A leucine on a β-strand, approached by loops from both antibody chains, marks this site on a NIPSNAP family protein from Nocardia cyriacigeorgica.

Target sequence: MRIYQLRMYTLATWDALERYRSVHYLRHLTSFPAFDIGLHGLWAEDSDVPRLYALLSYPAHADPADVAARYLASPELRSDMEGFDTADILEVTATQLTPAPGSPML

Starting antibody Fv: VH: QVQLVQSGAEVKKPGASVKVSCKGSGYTETFLGNHWVRQAPGQRLEWIGEIDLLDLEPKYNQKFKGRVTLTVDISASTAYMELSSLRSEDTAVYYCARRRVIGIDYIWGQGTLVTVSS VL: DVVMTQSPLSLPVTPGEPASISCRSSQSLPEKQSPLLFNWYLQKPGQSPQLLIYGVSNRASGVPDRFSGSGSGTDFTLKISRVEAEDVGVYYCMQRLGSALTFGQGTKVEIK

Computed backbone of the complex, before any changes:
């Protein structure tokens, strides 16, 4: 059973959100498997605020913070984020989730 | 718990240089950038610059451009600020602050007192 | 360059009474940008600054509800509904524009 995490990113502008979700975040589809990070969905919030949500998963016995730290120290991160100004990421939150019994995602 | 640990206090003469270090310690925490901010006695907090921890490009407050150099040793989790051609008005506490990947806040170092006197 | 101007610069208060601090920015936050660009910090003697209010009006974790923030455009206000002894220190507004962090002059709050 994997550990699930819902991440929310608040971007500085809608243009930054579009670049992040359509270019940089999609690069994670290639890089995340090397760190055993699952990317299960990516959504823009339907609101006046440029927010992006991602559903991630981590190995059952891992600490998600340790896995994320290994990734964020890696050359894969630099490749994923090349061309994106991180000043445009204003806030990131992470909520740990446990699958409910019978959830289609376990 | 994550801490930023800065190098110790320095006493310098006018015209010298100082290099302040800022090391991440404790459990793993990742950051987007490393800012440097100073506070002269009785004065406001003053932004010196930032080095982006992803592309390693520094950005400087124009007031300090030409005298300050920001660098980082990623493998040691240590950021450096070097300020040259010191003057008495550079006497201040120098802080590093790193913007966390998760959250909205900065993690601040304890500050490094640099005293410039003849 | 953005200039942040705080008022007052010195604020002696009696415990139990309200306090109010104003901050004016020389440059408006762009209309389509997040309010997360404007924060209030408290620096207690001998300490690093600590986040008090983020995004104009949101209290940081552990901050008592006697602190509140408001404002928009160029004018922002921090209020303390009932000042307590532990509230002494220097309060800074800060506006972020890109990478640059711009602080107000600070307002020293002290017990009279």

All structures and binding outcomes here are computed, not measured. Numbering runs sequentially along each chain; binder residues are marked VH or VL, and unmarked residues belong to the target. Each variant is compared with the parent sequence, the best design so far.

Q: What does VH G103N do?

A: Predicted affinity decreases. VH Gly103 forms a backbone-to-backbone hydrogen bond with Val92 on a target strand, and the asparagine variant has no reliable pose. Such close backbone pairing may leave little room for a side chain.

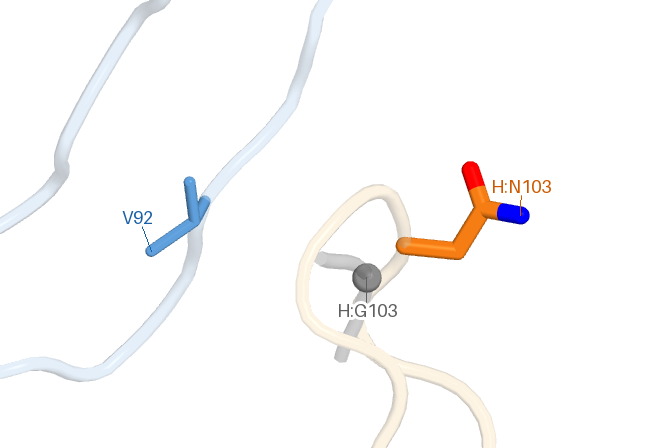
VH G103N beside target Val92, with the old residue gray, the new one orange and the target blue. Each close-up shows one of several predicted models, with close polar atoms joined by dashes; only those that persist from model to model count as bonds in the text.

Q: How does VH R99F fare?

A: It is predicted to be damaging. VH Arg99 hydrogen-bonds to the backbone of Thr86, Ile89 and Leu90 and rests against Leu90. A phenyl ring cannot donate those bonds, which may explain why the variant cannot be placed confidently.

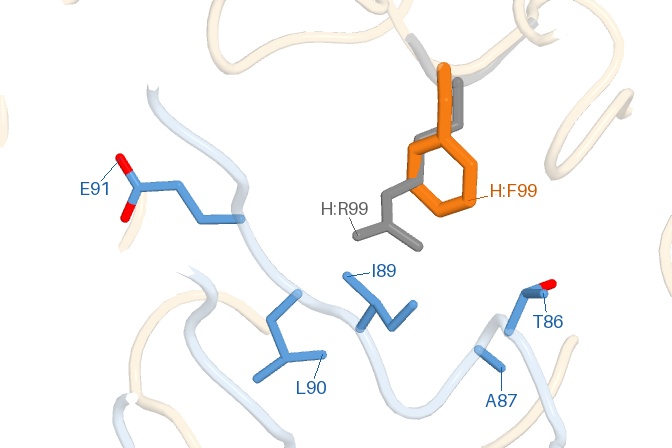
VH R99F laid onto the parent's pose, near target Thr86, Ile89 and Leu90.

Q: What follows from VH D52R?

A: Predicted affinity decreases. VH Asp52 hydrogen-bonds to Thr86, whereas arginine yields no dependable complex. Its length and opposite charge probably suit this short polar contact poorly.

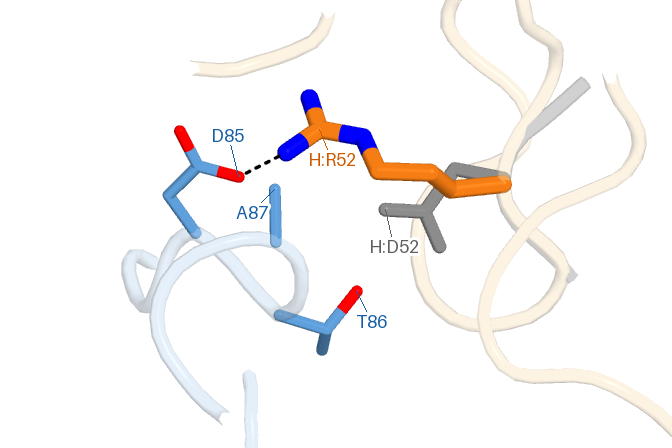
VH D52R with target Asp85, Thr86 and Ala87.

Q: What happens with VH R99E and V101M together?

A: Predicted affinity decreases sharply. The parent's VH Arg99 bonds to target backbone and VH Val101 meets Leu72; the variant's placement is uncertain. Glutamate facing carbonyl oxygens is a plausible cause, though methionine may contribute.

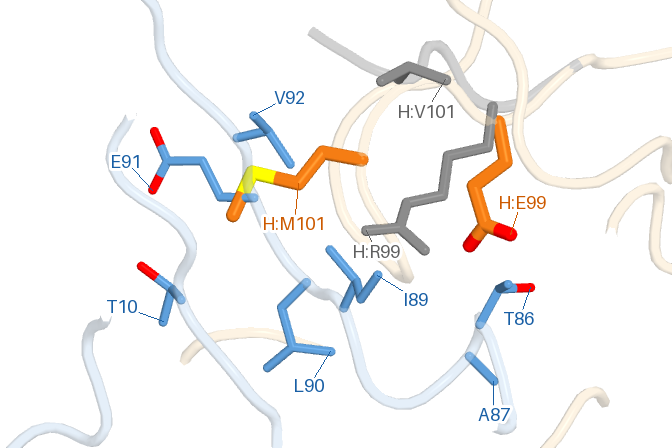
VH R99E and V101M laid onto the parent's pose, near target Thr86, Ile89, Leu90 and Val92.

Q: How do VH Y27R, VH L53I and VL R96N fare?

A: They are predicted to be very damaging, and no convincing pose emerges. In the parent, VH Tyr27 has no consistent contact, VH Leu53 grazes Arg78, and VL Arg96 bonds to the Ala87 backbone while lying against Leu90. Losing that VL arginine's reach may matter, but no substitution is isolated.

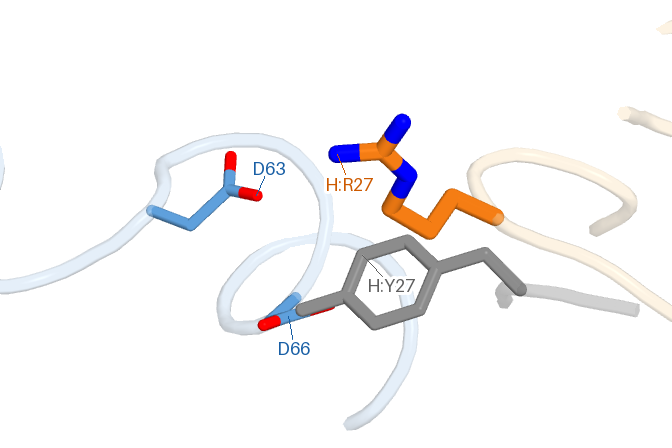
VH Y27R laid onto the parent's pose, with target Asp63 and Asp66.

Q: What do VH D55T and VL S99V do?

A: Predicted affinity increases greatly, and both enter the parent sequence. VH Asp55 has no regular partner, while threonine brushes Arg78, Met81 and Phe84. VL Val99 sits against Ala87, which serine only skims. Elsewhere, VH Leu56 gains Arg78, VL Lys32 forms a salt bridge with Asp48, and VL Gln33 leaves Thr13. Removing a charge beside nonpolar residues may help, although the credit cannot be divided.

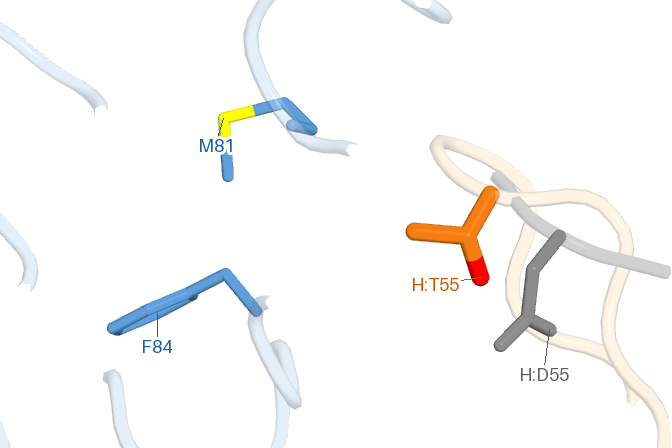
VH D55T with target Met81 and Phe84.

Q: What about VH T30A with VH T55P?

A: The pair is predicted to be very damaging. The parent's VH Thr30 packs against Ala69 and Leu72, and VH Thr55 lightly meets the Met81 patch; the variant has no trustworthy pose. Alanine may sacrifice packing, or proline may distort CDR-H2.

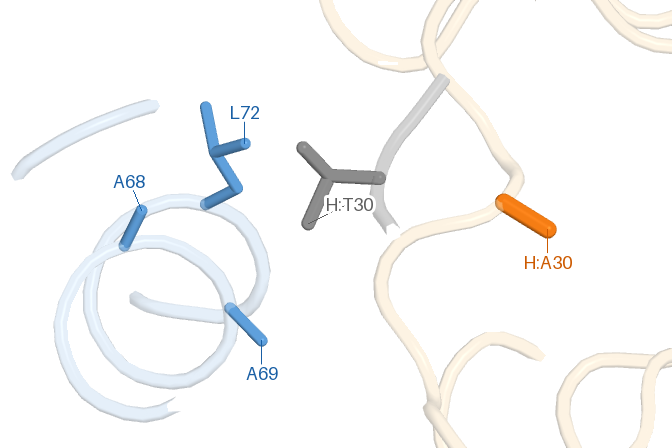
VH T30A laid onto the parent's pose, with target Ala68, Ala69 and Leu72.

Q: What comes of VH L32D, VH V101I and VL Q33V?

A: Predicted affinity decreases steeply. VH residue 32 still grazes Thr86, and VH Ile101 settles against Leu72. VL Val33 keeps Leu90 but loses glutamine's contacts with Thr10 and Pro50 and its bonds to the Leu11 and Ala12 backbone. The Asp48 salt bridge also disappears. These losses may contribute, as may the new VH charge.

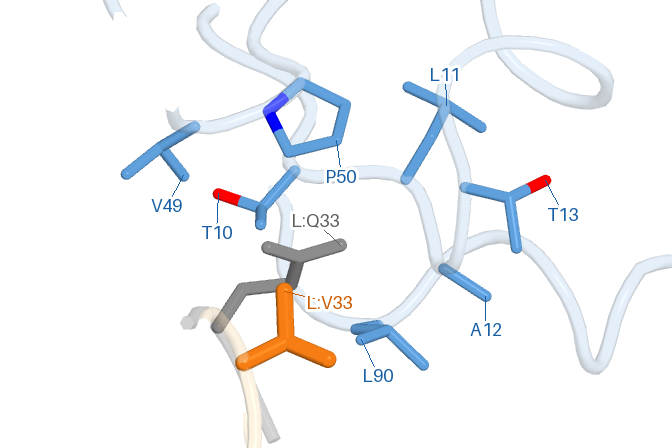
VL Q33V with target Thr10, Leu11, Ala12, Pro50 and Leu90.

Q: How does VH L54A fare?

A: It is predicted to be advantageous and is carried forward. Leucine contacts Leu77 and Thr86; alanine contacts Leu77 and Met81, and its backbone hydrogen-bonds to Arg78. VH Leu32, Asp52 and Arg99 gain contacts with Thr86, though VH Arg99 loses its Leu90 bond. The smaller side chain probably lets CDR-H2 sit closer to the helix.

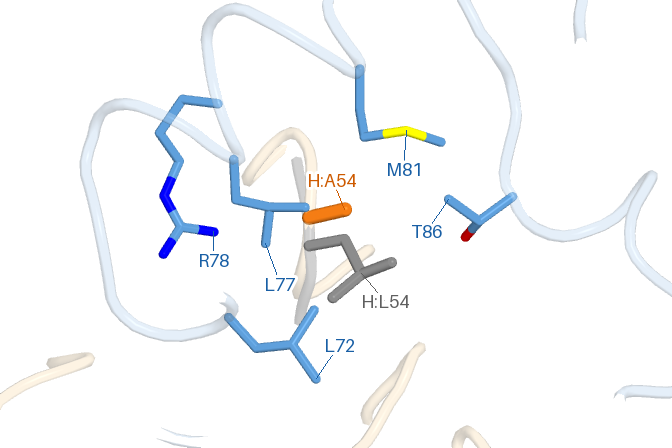
VH L54A with target Leu77, Arg78, Met81 and Thr86.

Q: What happens with VH D105T, VL K32W and VL V99S?

A: Predicted affinity increases, and all three join the parent sequence. VL Trp32 trades lysine's Asp48 salt bridge for packing against Thr10, Val49, Pro50 and Leu90, while VL Gln33 gives up Thr10, Leu11 and Pro50. VH residue 105 has no steady contact either way, and the restored VL Ser99 skims Asp85 and Ala87. The broad ring covering a largely nonpolar patch is a likely, but unisolated, cause.

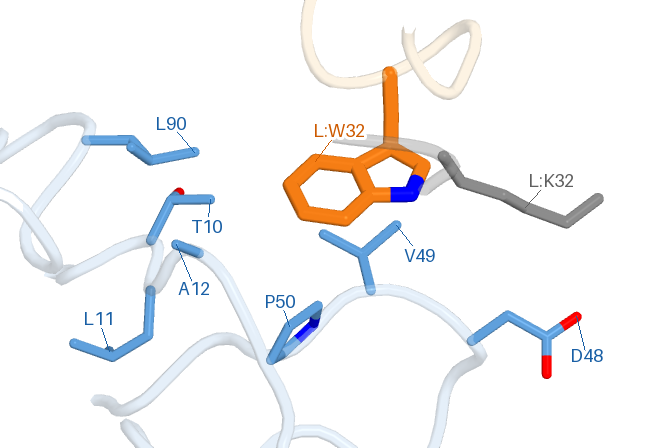
VL K32W with target Thr10, Asp48, Val49, Pro50 and Leu90.

Q: What does VH D52Y do?

A: It is predicted to be damaging. Tyrosine still touches Thr86 but loses aspartate's hydrogen bonds to that residue's side chain and backbone, and VH Ala54 loses its Arg78 bond. These bonds apparently outweigh any relief from removing a negative charge near Asp85.

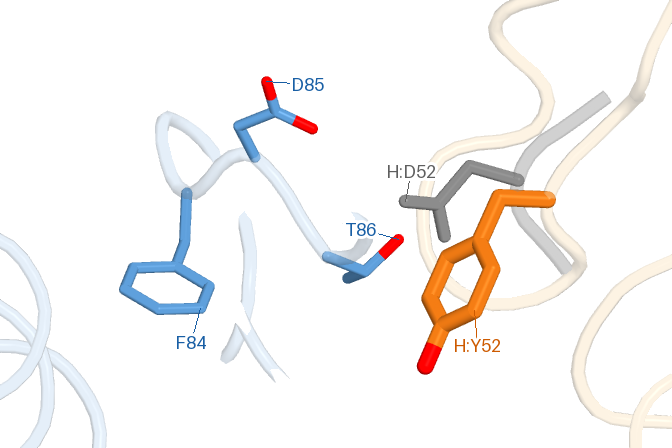
VH D52Y with target Phe84, Asp85 and Thr86.

Q: How do VH T28L and I104L fare?

A: Predicted affinity decreases. VH Leu28 loses threonine's faint contact with Ala65, while VH Leu104 meets Glu91 as isoleucine does. VH Thr30 loses Ala69 and VH Leu32 gains Ile89. These small shifts do not clearly explain the result.

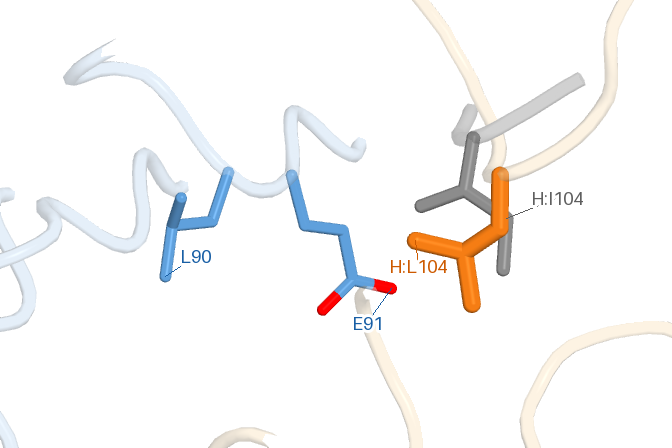
VH I104L with target Leu90 and Glu91.

Q: What follows from VL W32Y and P35Q?

A: They are predicted to be tolerated, with little change, and the parent sequence stays. Tyrosine keeps Val49 and Pro50, loses Thr10 and Leu90, and bonds to the Ala12 backbone. VL Leu37 picks up Leu90, so gains may offset losses. VL residue 35 has no consistent contact in either form.

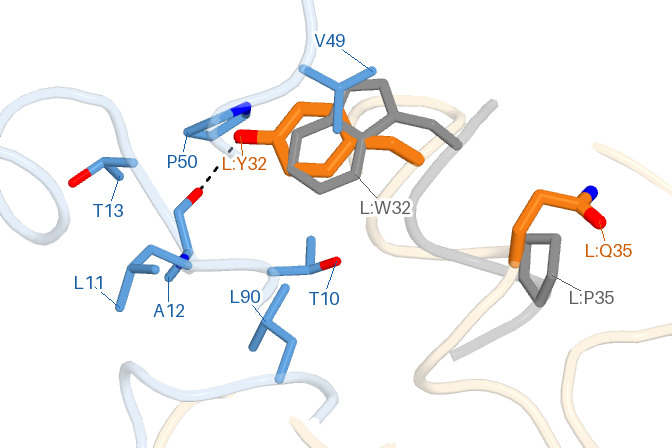
VL W32Y and P35Q with target Thr10, Ala12, Val49, Pro50 and Leu90.

Q: What about VH G103N with VL W32I and Q33L?

A: The combination is predicted to be very damaging. VH Asn103 loses the Val92 backbone bond, VL Ile32 retains only Val49, and VL Leu33 keeps Leu90 but loses the Ala12 bond. The CDR-H2 backbone bonds to Arg78 also vanish. VH G103N is unfavorable alone, so it probably accounts for part of the decline.

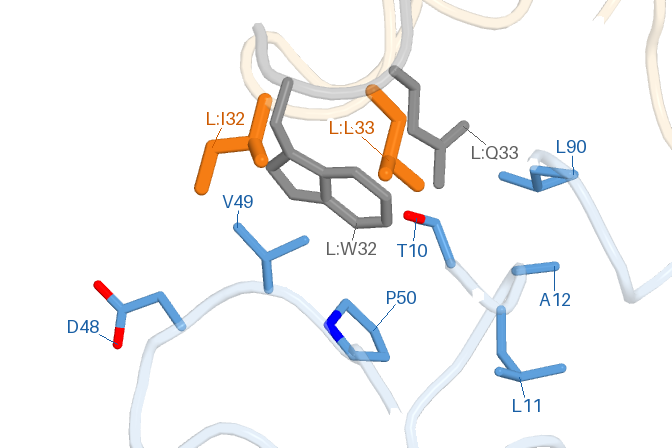
VL W32I and Q33L with target Thr10, Ala12, Val49, Pro50 and Leu90.

Q: How does VH R99Y fare?

A: Predicted affinity decreases sharply. VH Arg99 bonds to the Thr86 and Ile89 backbone, and tyrosine gives no reliable pose. Like phenylalanine and glutamate, it presumably cannot replace arginine's flexible reach and hydrogen-bond donors.

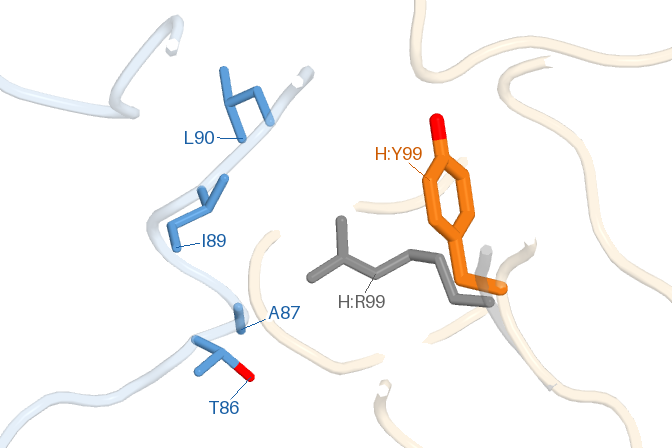
VH R99Y laid onto the parent's pose, near target Thr86, Ala87, Ile89 and Leu90.

Q: What does VH V101L do?

A: It is predicted to be tolerated, with essentially no change, and is not adopted. Valine grazes Leu72 and Val92; leucine does likewise and also brushes Arg7. This loose contact seems to accept either side chain.

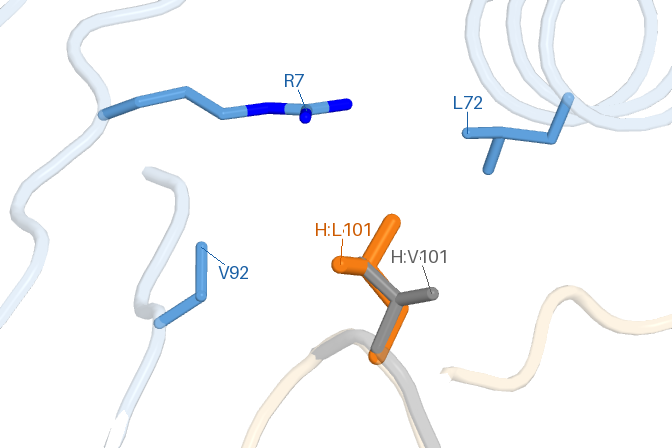
VH V101L with target Arg7, Leu72 and Val92.

The best design overall carries VH L54A, D55T and D105T with VL K32W. Its interface is confidently modelled, and its predicted affinity is far above that of the start.

Final sequence: VH: QVQLVQSGAEVKKPGASVKVSCKGSGYTETFLGNHWVRQAPGQRLEWIGEIDLATLEPKYNQKFKGRVTLTVDISASTAYMELSSLRSEDTAVYYCARRRVIGITYIWGQGTLVTVSS VL: DVVMTQSPLSLPVTPGEPASISCRSSQSLPEWQSPLLFNWYLQKPGQSPQLLIYGVSNRASGVPDRFSGSGSGTDFTLKISRVEAEDVGVYYCMQRLGSALTFGQGTKVEIK

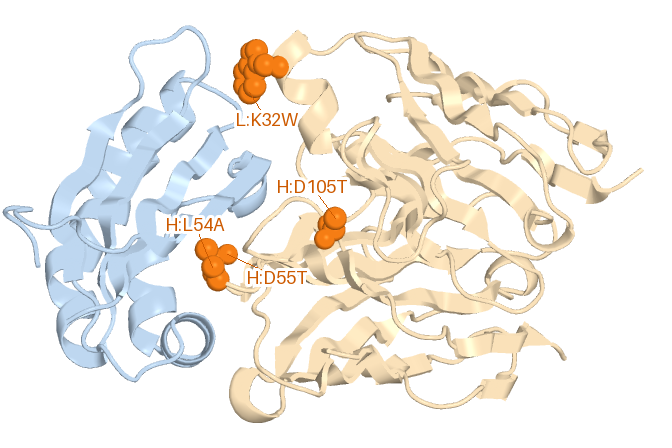
The final complex, with the target pale blue, the binder pale orange and side chains that differ from the start as orange spheres.

Against this target, the predictions favor hydrogen bonds to the backbone from Thr86 to Val92. That calls for arginine at VH 99 and probably VL 96, aspartate at VH 52, and glycine at VH 103. Beside Leu77, Arg78 and Met81, they favor a small alanine at VH 54 and, less certainly, a neutral threonine at VH 55. The Val49 and Pro50 patch appears to suit tryptophan or tyrosine at VL 32, with glutamine at VL 33 bonding to Ala12. VH 101 accepts valine or leucine.

The predictions disfavor aromatic or acidic residues at VH 99, bulky ones at VH 52, and asparagine at VH 103. Proline at VH 55 and aliphatic residues at VL 32 or 33 also warrant caution, though that evidence comes only from combined substitutions.